# Substitutions in a minibinder against a bacterial DUF3788 protein

A surface that mixes charge with exposed nonpolar groups poses a chemical problem: a binder must cover the greasy parts while leaving the charged ones with water or a suitable partner. The site studied here, on a bacterial DUF3788 domain-containing protein, is such a surface, with lysines and arginines bordering strands and tyrosine-bearing loops. All structures and outcomes were computed from models of the interface, and none was measured.

Target: MDDISIFPDKLAKPEQKDLIATLGTSYELWTQIEKIVMGKYPAGLSEWNYPGKKYGWSYRIKDKKRAIIYFLPRNKYFKVAFVFGQKATDEIMESTISADIKSELEQATKYAEGRGIRIDVNSSSILPDVRQLIDIKLKY

Starting 68-residue binder: DVFEPEVVELYKKYFPRHWRYLEDLLARHAASTSARERRRLEREIDQLEFFLSLLWGSAADKEARRRQ

Each variant was built on, and compared with, the current lead, initially the starting binder. Substituted residues are always the binder's, and the partners they contact are the target's.

## Helix 3 and the amino-terminal loop

The first variant combined D46E and L48A in helix 3, where D46 had formed a salt bridge with target K54 and L48 had rested against Y111. The pair was predicted to be helpful and became the current lead. E46 reached target R118 instead, despite nearing the like-charged D3, while A48 only grazed Y111. Either substitution could have been responsible.

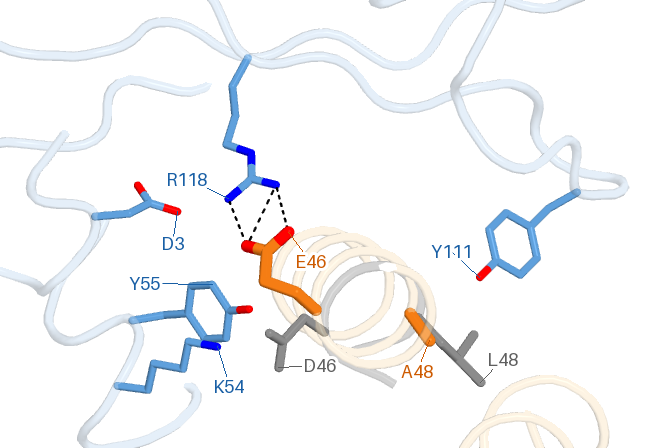
D46E and L48A near target K54, Y111 and R118, with old side chains gray, new ones orange and target residues blue. Throughout, dashed lines are the polar contacts of just the one model drawn; the text goes by what most predictions agree on, which may be fewer bonds.

A35E altered a position with no steady target contact, and E46D shortened the partner of R118. The pair was predicted to be harmless but brought no gain, so the lead stood. E35 remained unengaged, and D46 bridged both K54 and R118, suggesting that either acid suits position 46.

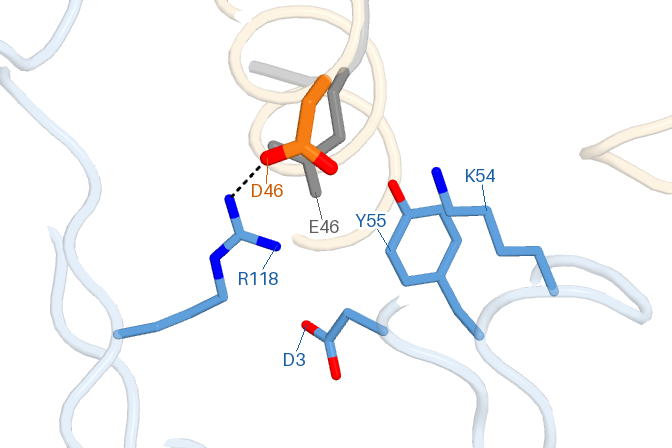
E46D with target D3, K54 and R118.

V2I, E4K and Q47D came next. V2 had touched target K54 and Y55, E4 had paired with K10, and Q47 had hydrogen-bonded to T109. A large loss was predicted. I2 kept its contacts and D47 lost only the bond to the T109 backbone, but K4 placed a positive charge beside K10, a likely source of repulsion.

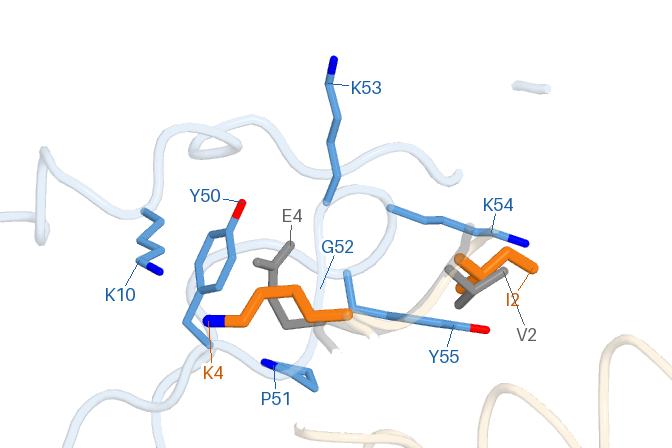
E4K and V2I with target K10, Y50, K54 and Y55.

V7I, F50M and S53Y replaced residues lying against, respectively, target P51, a patch formed by Y55, A81 and G116 to R118, and Y55. The set was computed to be strongly unfavorable. I7 still met P51 and Y53 added contacts with target S58 and L72, but the M50 side chain covered only R118. Losing the broad aromatic face probably contributed.

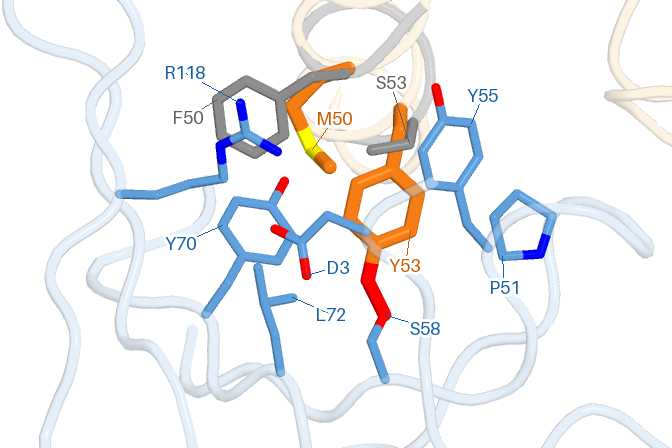
F50M and S53Y with target P51, Y55, L72 and R118.

F50L altered the same site, alongside E6Q, at a salt bridge to target K10, and R65Q, in glancing contact with K64. This variant was expected to reduce affinity sharply. L50 retained only Y55 and R118, Q6 disengaged, and Q65 stayed marginal. Poorer coverage of the patch and the missing ion pair were both plausible causes.

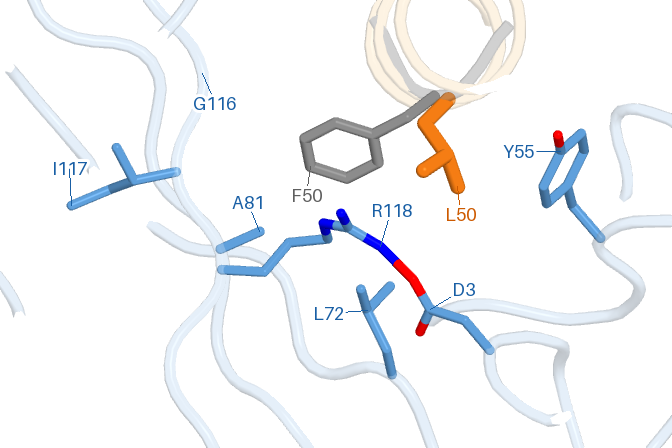
F50L with target Y55, A81, G116 and R118.

## Helix 2 and the target's Y111 loop

R17E and H18P were made together. R17 had lacked a steady partner, whereas H18 had touched target Y111 and hydrogen-bonded to E113. A predicted gain made this variant the current lead. E17 bonded to the A112 backbone despite the nearby charge of E113, P18 stayed against Y111, and binder F15 and F51 gained contacts with the same loop. A closer fit there may have outweighed the hydrogen bonds lost by residue 18 and Q47.

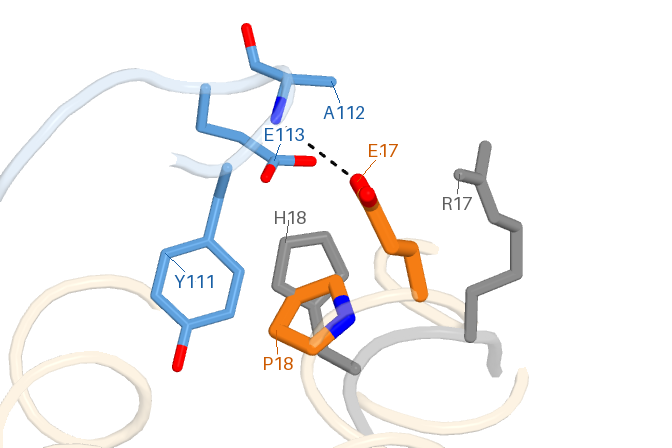
H18P and R17E with target Y111, A112 and E113.

## The K10 and P51 edge and the strand surface

E4Y replaced a partner of target K10, Y50 and P51, while L54D replaced a leucine seated on Y70, A81 and V83. The pair was predicted to be very harmful. Y4 lost the salt bridge and the backbone bond to P51. D54 paired with R118 but left A81 and V83, probably a poor exchange for nonpolar burial.

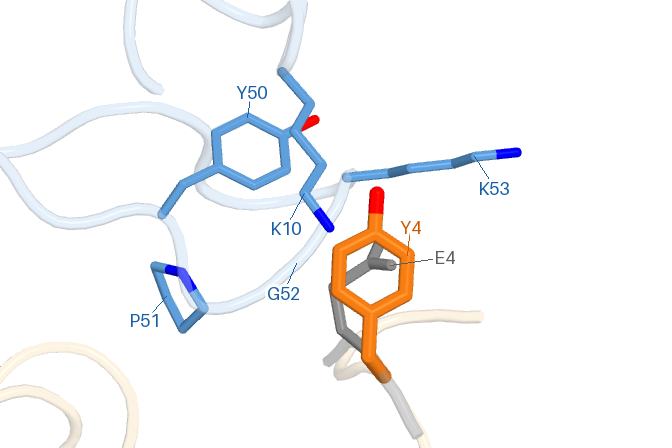
E4Y with target K10, Y50, P51 and G52.

In helix 1, E6Q was paired with V7W, at residues that had contacted target K10 and P51, respectively. The predicted loss was large. W7 added N49 and a bond to the Y50 backbone, but Q6 had no partner, and the binder's G57 lost its bond to R60. The larger ring may have disturbed the fit.

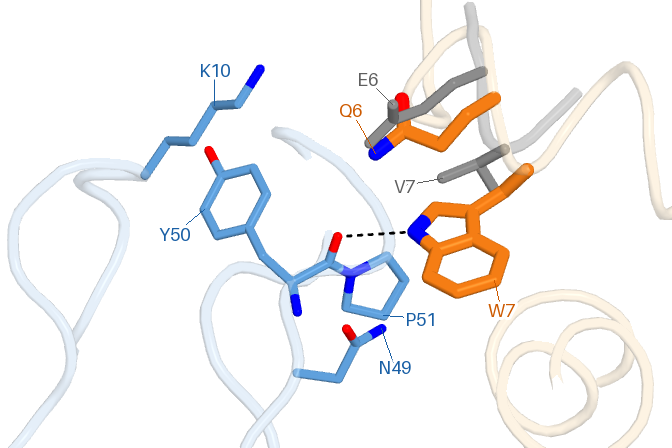
V7W and E6Q with target K10, N49, Y50 and P51.

E6N changed the K10 partner again, and F15E replaced a ring lying against target E113. This combination was computed to be highly unfavorable. E15 found a salt bridge with K110, but N6 disengaged and the binder's V2 and F3 lost contacts, suggesting a loosened amino terminus.

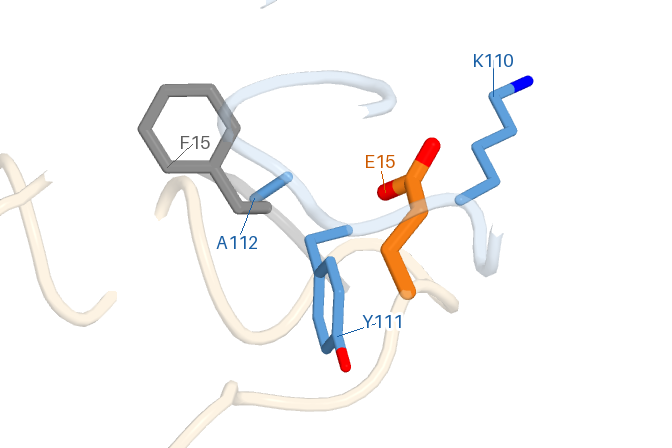
F15E with target K110, Y111 and A112, the old binder overlaid on the new pose.

F3L and E4Q altered that terminus directly, where F3 had covered target P51 and Y55 and E4 had paired with K10. Affinity was expected to fall. L3 only brushed P51, and Q4 held no steady contact, so both the ring and the charge may have helped to secure the loop.

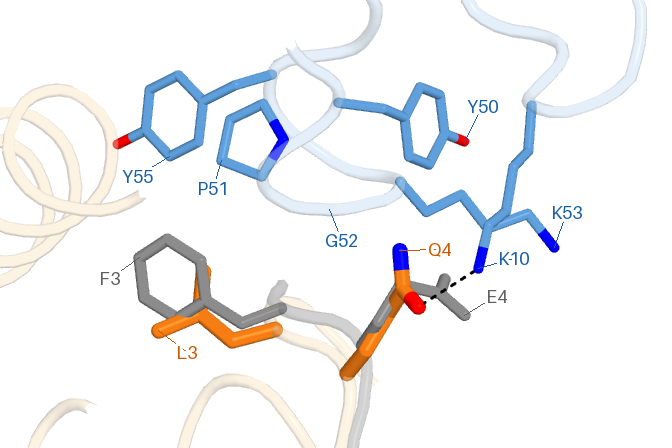
E4Q and F3L with target K10, P51 and Y55.

V2E replaced a valine against target K54 and Y55, and G57D a glycine whose backbone bonded to R60. The pair was predicted to be markedly harmful. D57 gained a salt bridge with R60 and a hydrogen bond to N49, yet E2 left Y55, and the binder's F3, E4 and E6 each lost a contact. A side chain at 57 may have shifted the binder.

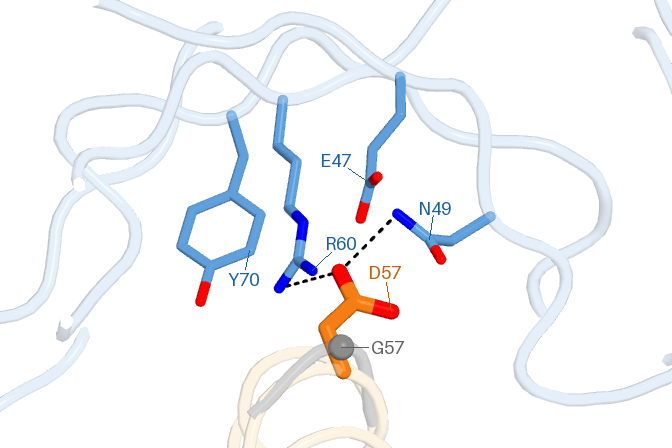
G57D with target E47, N49, R60 and Y70.

V7I, at the P51 contact, was next combined with L54Y, on target Y70, A81 and V83. A large predicted loss followed. Y54 extended to A67 and F82 and added hydrogen bonds, but I7 nearly left P51, and the binder's links from E6 to K10 and G57 to R60 disappeared. Tyrosine was perhaps too bulky for this seat.

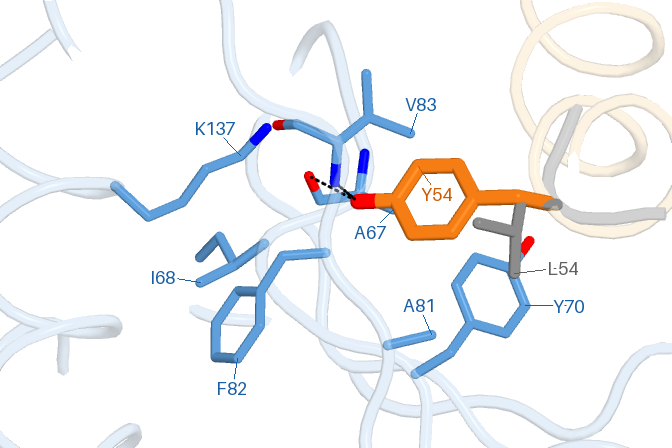
L54Y with target A67, Y70, A81, F82 and V83.

E17V and G57Y replaced residues bonded to the target's A112 backbone and R60, respectively. Affinity was expected to drop steeply. V17 lost contact, while Y57 met N49, R60 and Y70 and bonded to target S58. The lost bond at 17 or crowding at 57 could explain the result.

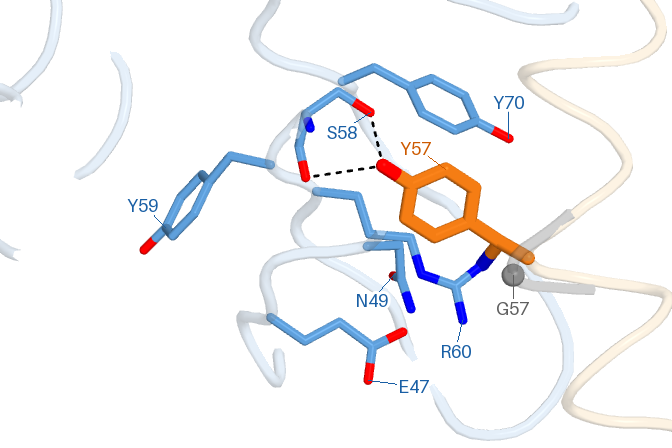
G57Y with target N49, S58, R60 and Y70.

## The rim around R60, P51 and Y111

Y21H, W56E and S58D were introduced together. Y21 had touched target T109 and Y111, W56 had covered N49 and P51, and the binder's S58 had only skimmed R60. The set was expected to enhance affinity and became the current lead. H21 hydrogen-bonded to Y111, E56 kept P51, and D58 formed a salt bridge with R60. These polar pairings plausibly helped, although none was tested alone.

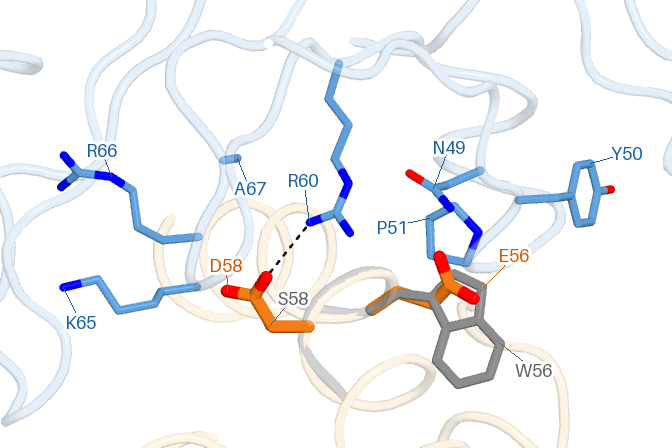
W56E and S58D with target N49, P51 and R60.

V7Y changed the P51 contact, and D61Y removed an acid that bridged target R60 and K62 while lying near E47. The pair was computed to be unfavorable. Y7 still met P51, but Y61 moved to K64 and K65, and binder E6 lost K10. The forfeited salt bridges probably outweighed any relief from E47.

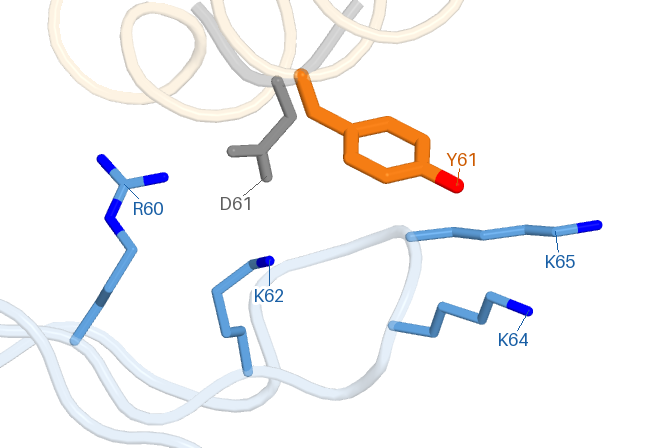
D61Y with target R60, K62, K64 and K65.

E17Y replaced a partner of target Y111 and A112, and S53I a serine against P51 and Y55. The result was a predicted loss. I53 kept the same neighbors, but Y17 disengaged and binder F50 lost its backbone bond to Y55. Position 17 again appeared to suit a hydrogen-bond acceptor like glutamate.

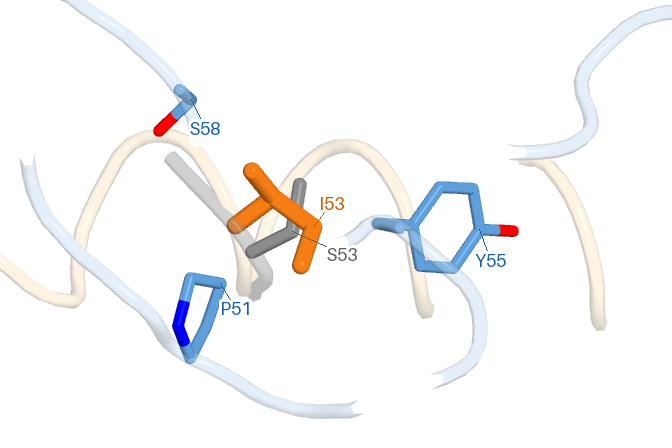
S53I with target P51, Y55 and S58.

## The nonpolar face of helix 3

E17M, at the A112 bond, accompanied F51H and L54V. F51 had spanned target V83, Y111 and E113 to G116, and L54 had covered Y70, A81 and V83. The three were predicted to be harmful. M17 disengaged, H51 bonded to E113 but left V83, G114 and G116, and V54 kept only Y70. Uncovering V83 was a likely cost.

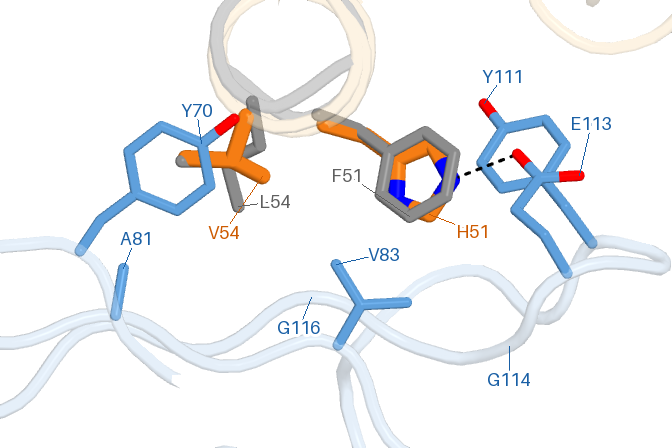
F51H and L54V with target Y70, A81, V83 and E113.

E4W and F50W placed tryptophans at the K10 salt bridge and on the patch between target Y55 and R118. This variant was computed to be unfavorable. W50 preserved the phenylalanine's contacts, whereas W4 lost the salt bridge and the P51 backbone bond, and the binder's V2, E6 and V7 also lost contacts. Position 4 was the likelier cause.

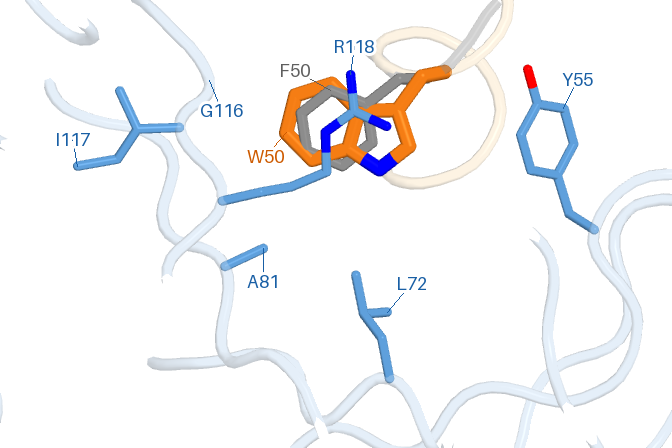
F50W with target Y55, A81, G116 and R118.

## What the target asks of a binder

The best design carried R17E, H18P, Y21H, D46E, L48A, W56E and S58D. It was predicted to be far better than the starting binder, with a confidently modelled interface.

Final binder: DVFEPEVVELYKKYFPEPWRHLEDLLARHAASTSARERRRLEREIEQAEFFLSLLEGDAADKEARRRQ

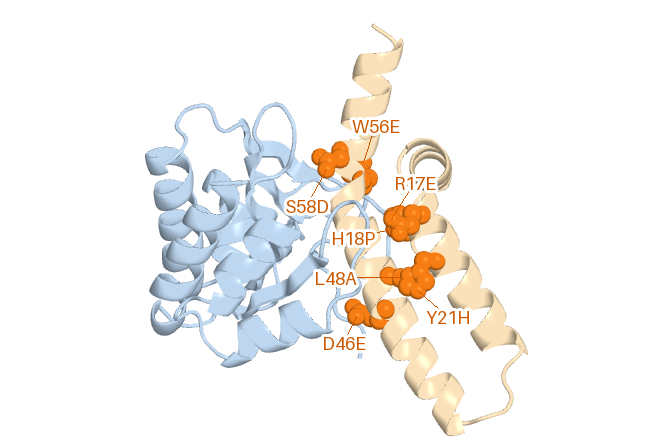
The final complex, with the target pale blue, the binder pale orange and side chains that differ from the start as orange spheres.

Because substitutions came in groups, preferences at single positions remain inferences. The predictions favor a nonpolar center on the binder: F50 over target Y55, A81 and G116 to R118, F51 between V83 and the Y111 loop, and L54 on Y70, A81 and V83. At the edge, they favor binder F3 and a compact V7 against target P51.

Around this center, the models favor acids facing the target's bases: binder E4 and E6 at K10, either acid at 46 near R118, D58 at R60, and D61 at R60 and K62. Binder E17, P18 and H21 suit the target's Y111 loop.

The predictions argue against removing the charges that face target K10, placing smaller or polar residues at binder positions 50, 51 and 54, enlarging L54, or adding a side chain at G57. New local contacts often accompanied a predicted loss when established ones elsewhere gave way.